Biochemist: How does a binder grip a surface where greasy side chains lie among acids and bases? The target is a winged helix-turn-helix transcriptional regulator from the Terrabacteria group.

Target sequence: MDLKLKEIKDAFLLQLYEISKLKMVGYIASFIQGEDAFLLRLYLNNEMNPKQLAEELNITKGRVTALINSLKRKNYINISPNNLDKRSIIISLNDNGKNYLEEKLDVSNKYFDNVFTVLGEEDATNLLNTIKRVLIKIKEASL

Starting 84-residue minibinder: MTKQQKKEKAARMIEFMASLLVAIKSLVLIELNSQLAEKGKEDGNKKAQKKFEKKKKKQEKALKQQAKELAKSYKKLMEFLEKN

Predicted complex (target, then binder):
Amino acid sequence: MDLKLKEIKDAFLLQLYEISKLKMVGYIASFIQGEDAFLLRLYLNNEMNPKQLAEELNITKGRVTALINSLKRKNYINISPNNLDKRSIIISLNDNGKNYLEEKLDVSNKYFDNVFTVLGEEDATNLLNTIKRVLIKIKEASL
Amino acid sequence: MTKQQKKEKAARMIEFMASLLVAIKSLVLIELNSQLAEKGKEDGNKKAQKKFEKKKKKQEKALKQQAKELAKSYKKLMEFLEKN
């Protein structure tokens, strides 16, 4: 790789790192692990048992238990017996947990929309066109 | 699309975007730590070189798991969008 391309690559990666520190990125990333990820899975699947949550989140059953206890203390979830197997439990969002999650999702989506509003039409169009050209070049290079 | 379908779409998109952003951050940190390790080597600073090589390896391990989660979230989003 020639020296000018290396310098441009370095500057690009530095800008991506600065973007990764934005508050918006932190809000979205909170849904990967922990309490927000737990609540998001319940929101999308309605009801889950601890085994399903462990599998979906790729965490231990002990970690699931810790999250259940924390979220119950916060009054975000309901725990009920499984009608088909009384020894197991079913976990779901209550109204408080649903409202918390929906508000956070709404803030995250509005933040994303606001980025494009701040960019304006010209900068947003230029960004889109550049991404399209990158995709074409990558496909032509068989990468 | 109904109001409920719009809410589910937003949730699926956030799940995918969260997975993607975490993976991108790891890719950036891998390259940054690689460059910092090379700078330490060029400067003869073996402590810095080893420090950043260790950080790079940690992020490479995280990226492998993050790639699996990204693929799963992408599949779920695409299945939702196909149903409209």

Structural biologist: The binder's first helix runs along the hydrophobic residues, while its second meets a polar patch. Every structure and every gain, loss or tie here is computed, not measured.

Biochemist: Call the best design so far the parent. Does editing the binder's alanine 10 to arginine and serine 19 to alanine leave less affinity?

Structural biologist: No, it is predicted to hold more. Ala10 only grazes target Asn109; Arg10 lies against it and forms a salt bridge with target Asp106. Position 19 skims target Ile32 either way. The bridge plausibly helps, though neither edit is isolated. Both carry forward.

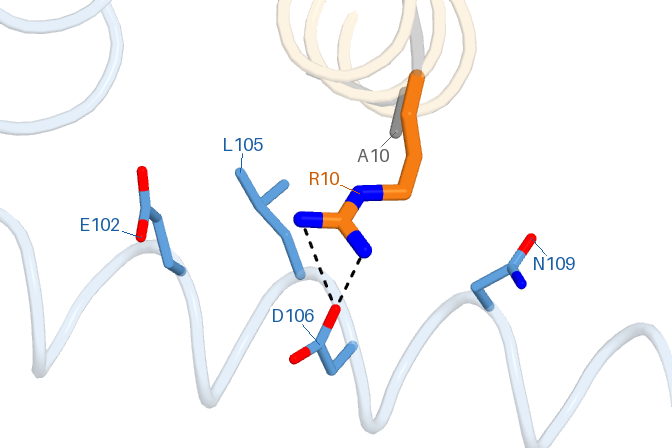
Alanine 10 to arginine, old side chain gray and new orange, with target Asp106 and Asn109 in blue. In every panel, a dashed line is a polar contact in that particular model; the discussion ignores those that don't recur across predictions.

Biochemist: Might glutamate 15 to tryptophan with lysine 25 to phenylalanine bind more poorly?

Structural biologist: Yes, far poorer binding is expected. In the parent, Glu15 touches target Leu40 and pairs with Arg41, and Lys25 meets target Ser20. The variant has no reliable placement, so contacts cannot assign blame.

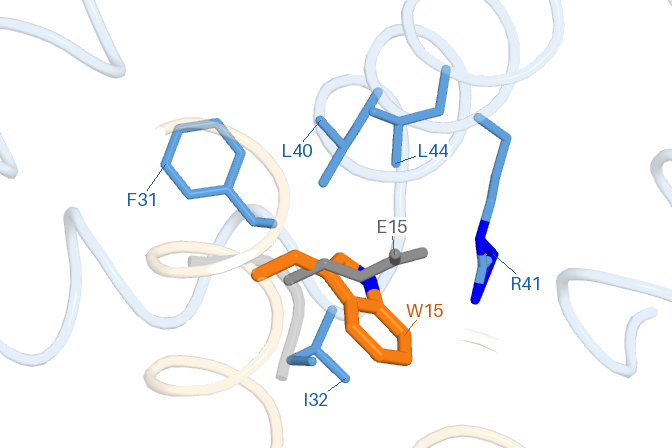
Glutamate 15 to tryptophan, with target Leu40, Arg41 and Leu44.

Biochemist: Is the effect of lysine 25 to phenylalanine plus phenylalanine 52 to tyrosine positive, negative or null?

Structural biologist: Negative, as modelled. Phe25 keeps target Ser20 and adds Leu16, Ile19 and Val25, while position 52 makes no lasting contact either way. The extra contacts don't explain the decline.

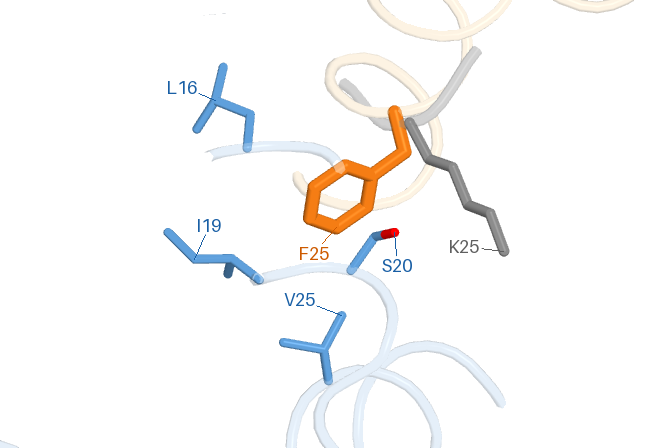
Lysine 25 to phenylalanine, with target Leu16, Ile19, Ser20 and Val25.

Biochemist: Should valine 28 to arginine and glutamate 69 to aspartate leave binding intact, or change it?

Structural biologist: Change it, much for the worse, by prediction. Val28 nestles against target Leu13, Leu16 and Tyr17; arginine merely brushes that patch. The shorter Asp69 loses the bridge to target Arg41. Either loss could matter.

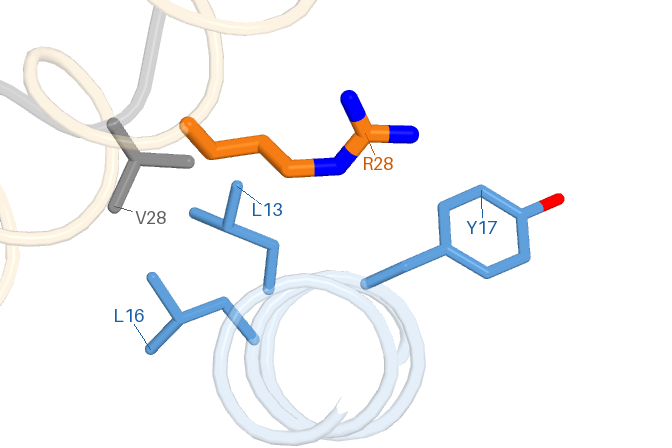
Valine 28 to arginine, with target Leu13, Leu16 and Tyr17.

Biochemist: What would you expect from alanine 11 to tryptophan with lysine 25 to asparagine?

Structural biologist: Expect much weaker binding, with no dependable bound arrangement. Ala11 sits against target Tyr43, where tryptophan may not fit, but replacing Lys25 beside target Ser20 could also contribute.

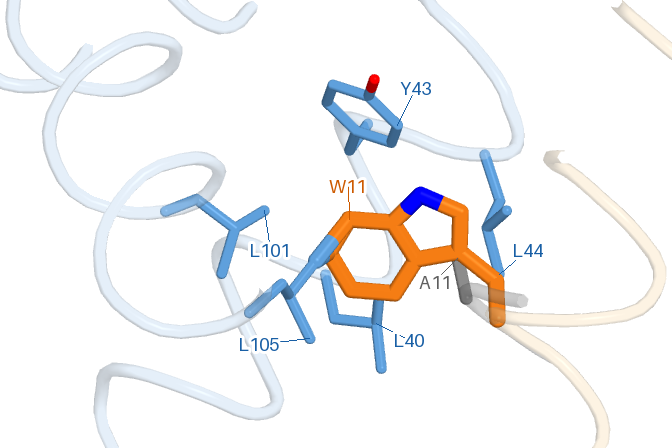
Alanine 11 to tryptophan, with target Tyr43, Leu44 and Leu105.

Biochemist: How do isoleucine 14 to glycine and glutamate 69 to arginine alter recognition?

Structural biologist: Predicted recognition worsens. Ile14 rests on target Phe31, Leu105 and Ser108; glycine gives up most of that and may loosen the helix. Arg69 trades the bridge to target Arg41 for hydrogen bonds to the backbone of target Ile32 and Leu57.

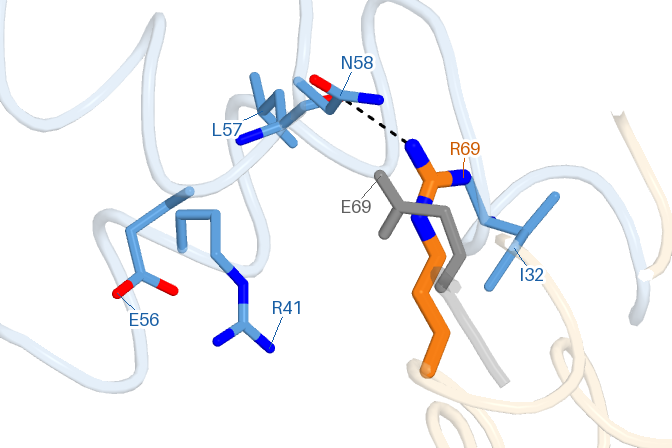
Glutamate 69 to arginine, with target Ile32, Arg41 and Leu57.

Biochemist: Does the variant with alanine 11 to isoleucine and glutamate 15 to arginine retain less affinity?

Structural biologist: Yes, less is predicted. Ile11 extends beyond target Tyr43 to Leu44 and Leu105. Arg15 pairs with target Glu56, but binder Lys76 loses that partner, and attraction to target Arg41 becomes likely repulsion.

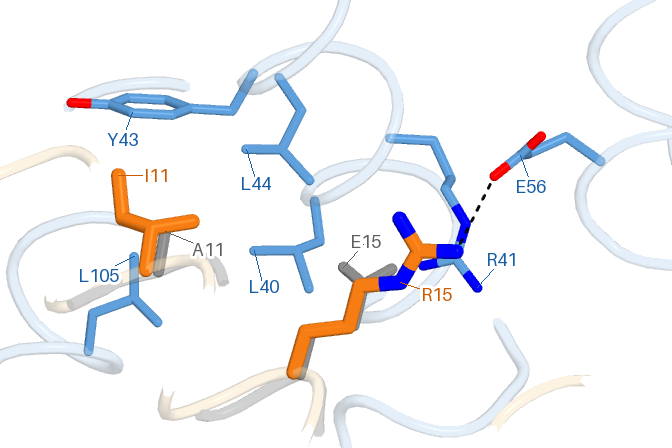
Glutamate 15 to arginine and alanine 11 to isoleucine, with target Arg41, Tyr43 and Glu56.

Biochemist: Might glutamate 31 to lysine with lysine 72 to aspartate bind more poorly?

Structural biologist: Yes, poorer binding is expected. Position 31 touches target Leu13 either way. Asp72 forfeits lysine's bridge to target Glu56, and binder Glu69 loses target Arg41, so weakened charge pairing may be responsible.

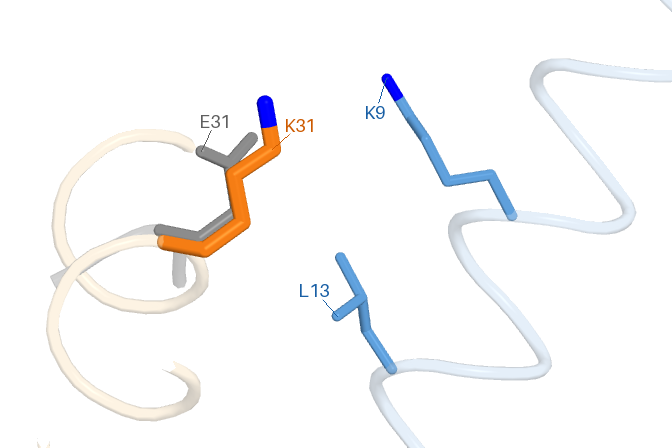
Glutamate 31 to lysine, with target Lys9 and Leu13.

Biochemist: Is the effect of isoleucine 14 to leucine plus alanine 18 to methionine positive, negative or null?

Structural biologist: Strongly negative in the prediction, which finds no convincing complex. Ile14 fits against target Phe31 and Leu105, and Ala18 against target Ile28. Both replacements are hydrophobic too, suggesting that shape or size matters.

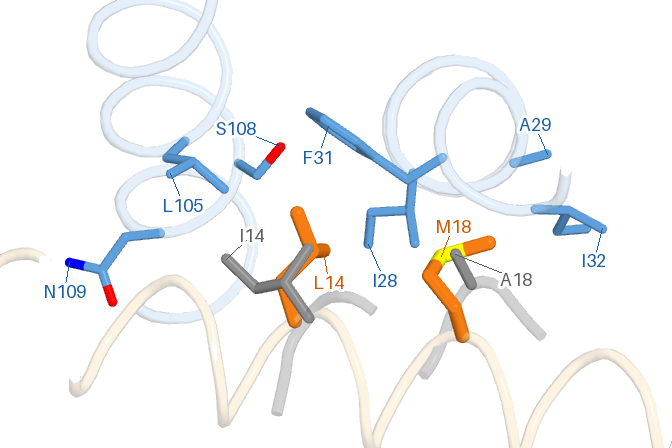
Isoleucine 14 to leucine and alanine 18 to methionine, with target Ile28, Phe31 and Leu105.

Biochemist: Should lysine 7 to glutamine and arginine 12 to glutamine leave binding intact, or change it?

Structural biologist: Expect a large change for the worse. Gln12 keeps the contact with target Leu44, but neutral Gln7 loses the bridge to target Glu102 and just grazes Tyr43. Binder Glu69's bridge also goes. Lost electrostatic attraction is a plausible cause.

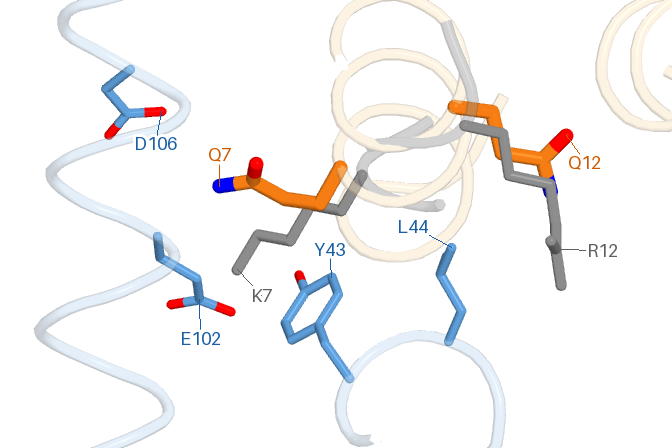
Lysine 7 and arginine 12 to glutamine, with target Tyr43, Leu44 and Glu102.

Biochemist: What would you expect from alanine 19 to leucine with leucine 29 to valine?

Structural biologist: Expect roughly unchanged binding. Leu19 settles onto target Ile32, which alanine hardly reaches, while the shorter Val29 lets go of target Tyr17. Gains and losses may cancel, and the parent stays.

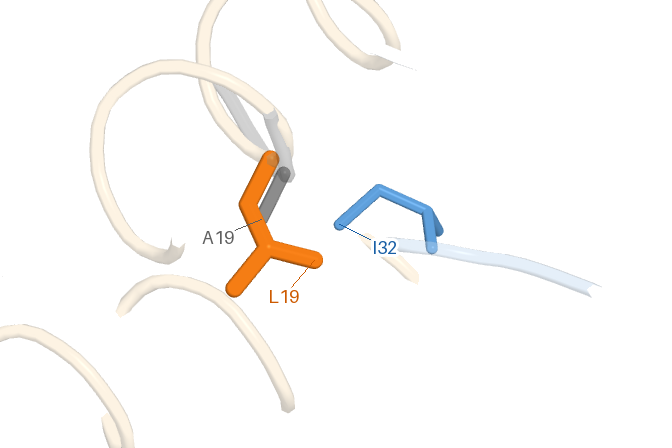
Alanine 19 to leucine, with target Ile32.

Biochemist: How do arginine 12 to proline and glutamate 15 to aspartate alter recognition?

Structural biologist: Modelled recognition worsens sharply, leaving no trustworthy placement. Proline replaces the side chain touching target Leu44 and probably disrupts the helix; aspartate may also reach target Arg41 less easily.

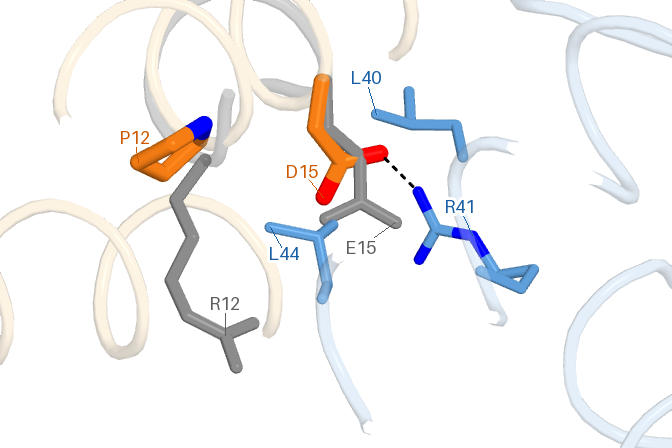
Glutamate 15 to aspartate and arginine 12 to proline, with target Leu40, Arg41 and Leu44.

Biochemist: Does arginine 12 to tyrosine with leucine 21 to lysine retain less affinity?

Structural biologist: Yes, computed affinity falls. Tyr12 still meets target Leu44. Lys21 keeps target Val25 but exchanges Ile28 for Ala29 and Ile32, and a charge among those nonpolar groups is probably costly.

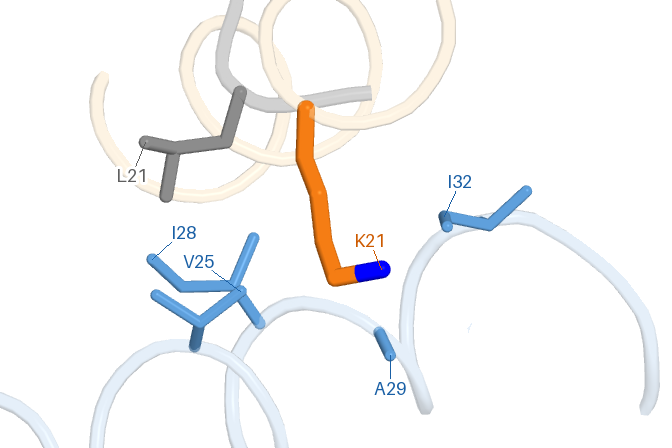
Leucine 21 to lysine, with target Val25, Ile28, Ala29 and Ile32.

Biochemist: Might lysine 7 to glutamate with arginine 12 to proline bind more poorly?

Structural biologist: Yes, far poorer binding is expected, and no clear binding mode emerges. An acid replaces the partner of target Glu102, and proline again threatens the helix beside target Leu44. Either could suffice.

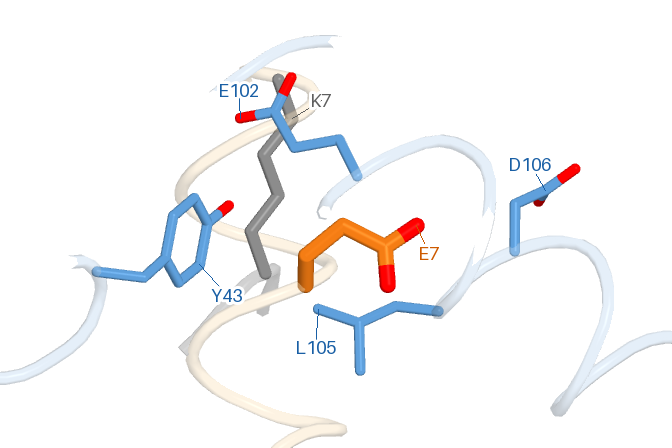
Lysine 7 to glutamate, with target Tyr43, Glu102 and Asp106.

Biochemist: Is the effect of glutamate 15 to leucine plus leucine 21 to phenylalanine positive, negative or null?

Structural biologist: Positive, by prediction. Leu15 gives up the salt bridge but lies against target Leu40 and Arg41, whose stem is nonpolar. Phe21 meets target Val25 and Ile28 as leucine does, perhaps covering them more fully. Credit can't be divided, and both edits join the parent.

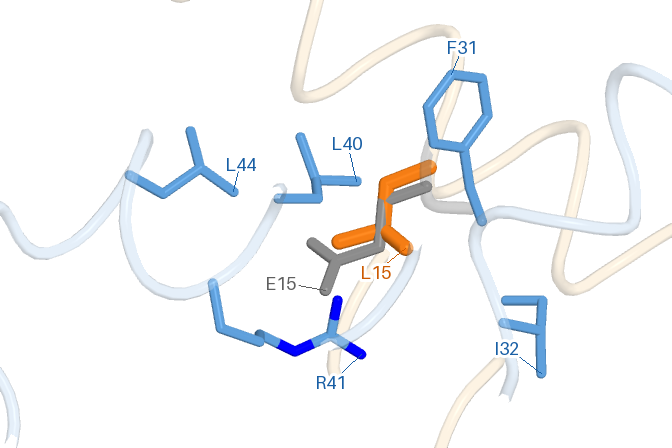
Glutamate 15 to leucine, with target Leu40 and Arg41.

Biochemist: Should leucine 15 to tryptophan and lysine 56 to alanine leave binding intact, or change it?

Structural biologist: Expect a change for the better, so both are kept. Trp15 adds target Leu44 to Leu40 and Arg41, plausibly through its broad ring. Binder position 56 has no steady contact before or after, though alanine might stabilize its helix. Tryptophan's earlier poor showing may therefore reflect the accompanying Phe25 or the different parent.

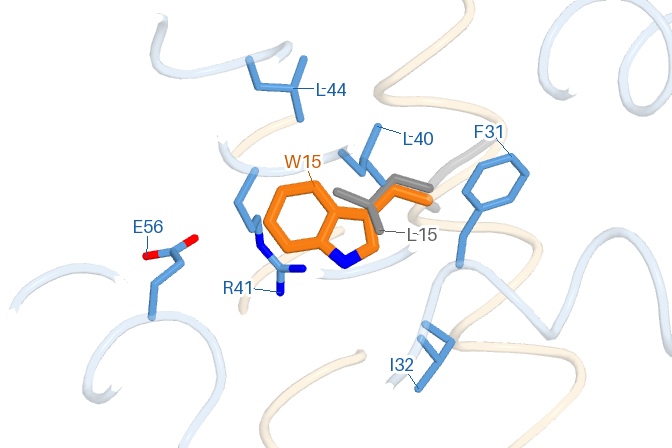
Leucine 15 to tryptophan, with target Leu40, Arg41 and Leu44.

Biochemist: Which design is best overall?

Structural biologist: That variant, carrying Arg10, Trp15, Ala19, Phe21 and Ala56. It is predicted to bind far better than the start, with a confidently modelled interface.

Final sequence: MTKQQKKEKRARMIWFMAALFVAIKSLVLIELNSQLAEKGKEDGNKKAQKKFEKKAKKQEKALKQQAKELAKSYKKLMEFLEKN

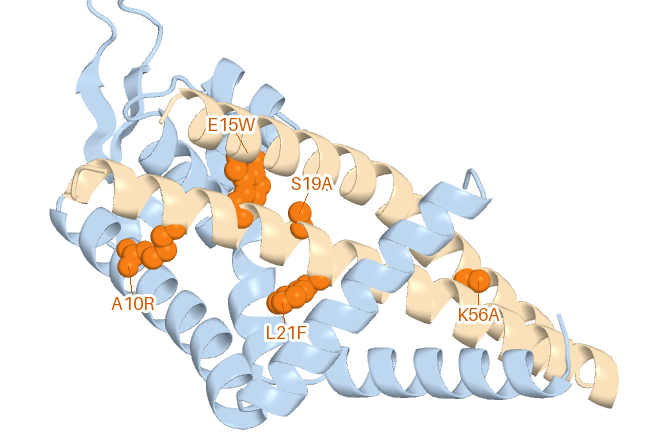
The final complex, target pale blue and binder pale orange, with side chains that differ from the start as orange spheres.

Biochemist: So what does this target want?

Structural biologist: The predictions favor a fitted hydrophobic face on the binder's first helix: Ile14 against target Phe31 and Leu105, a large nonpolar residue at 15 over target Leu40 and Arg41, phenylalanine at 21 on target Val25 and Ile28, valine at 28 by target Leu16 and Tyr17, and small residues at 11 and 18. Around that face they favor bases at 7 and 10 for target Glu102 and Asp106, Lys25 by target Ser20, Glu69 for target Arg41, and Lys72 near target Glu56.

They disfavor proline at 12, glycine at 14, phenylalanine at 25, and positive charge at 15, 21 or 28. Because the edits come in pairs, each preference remains an inference.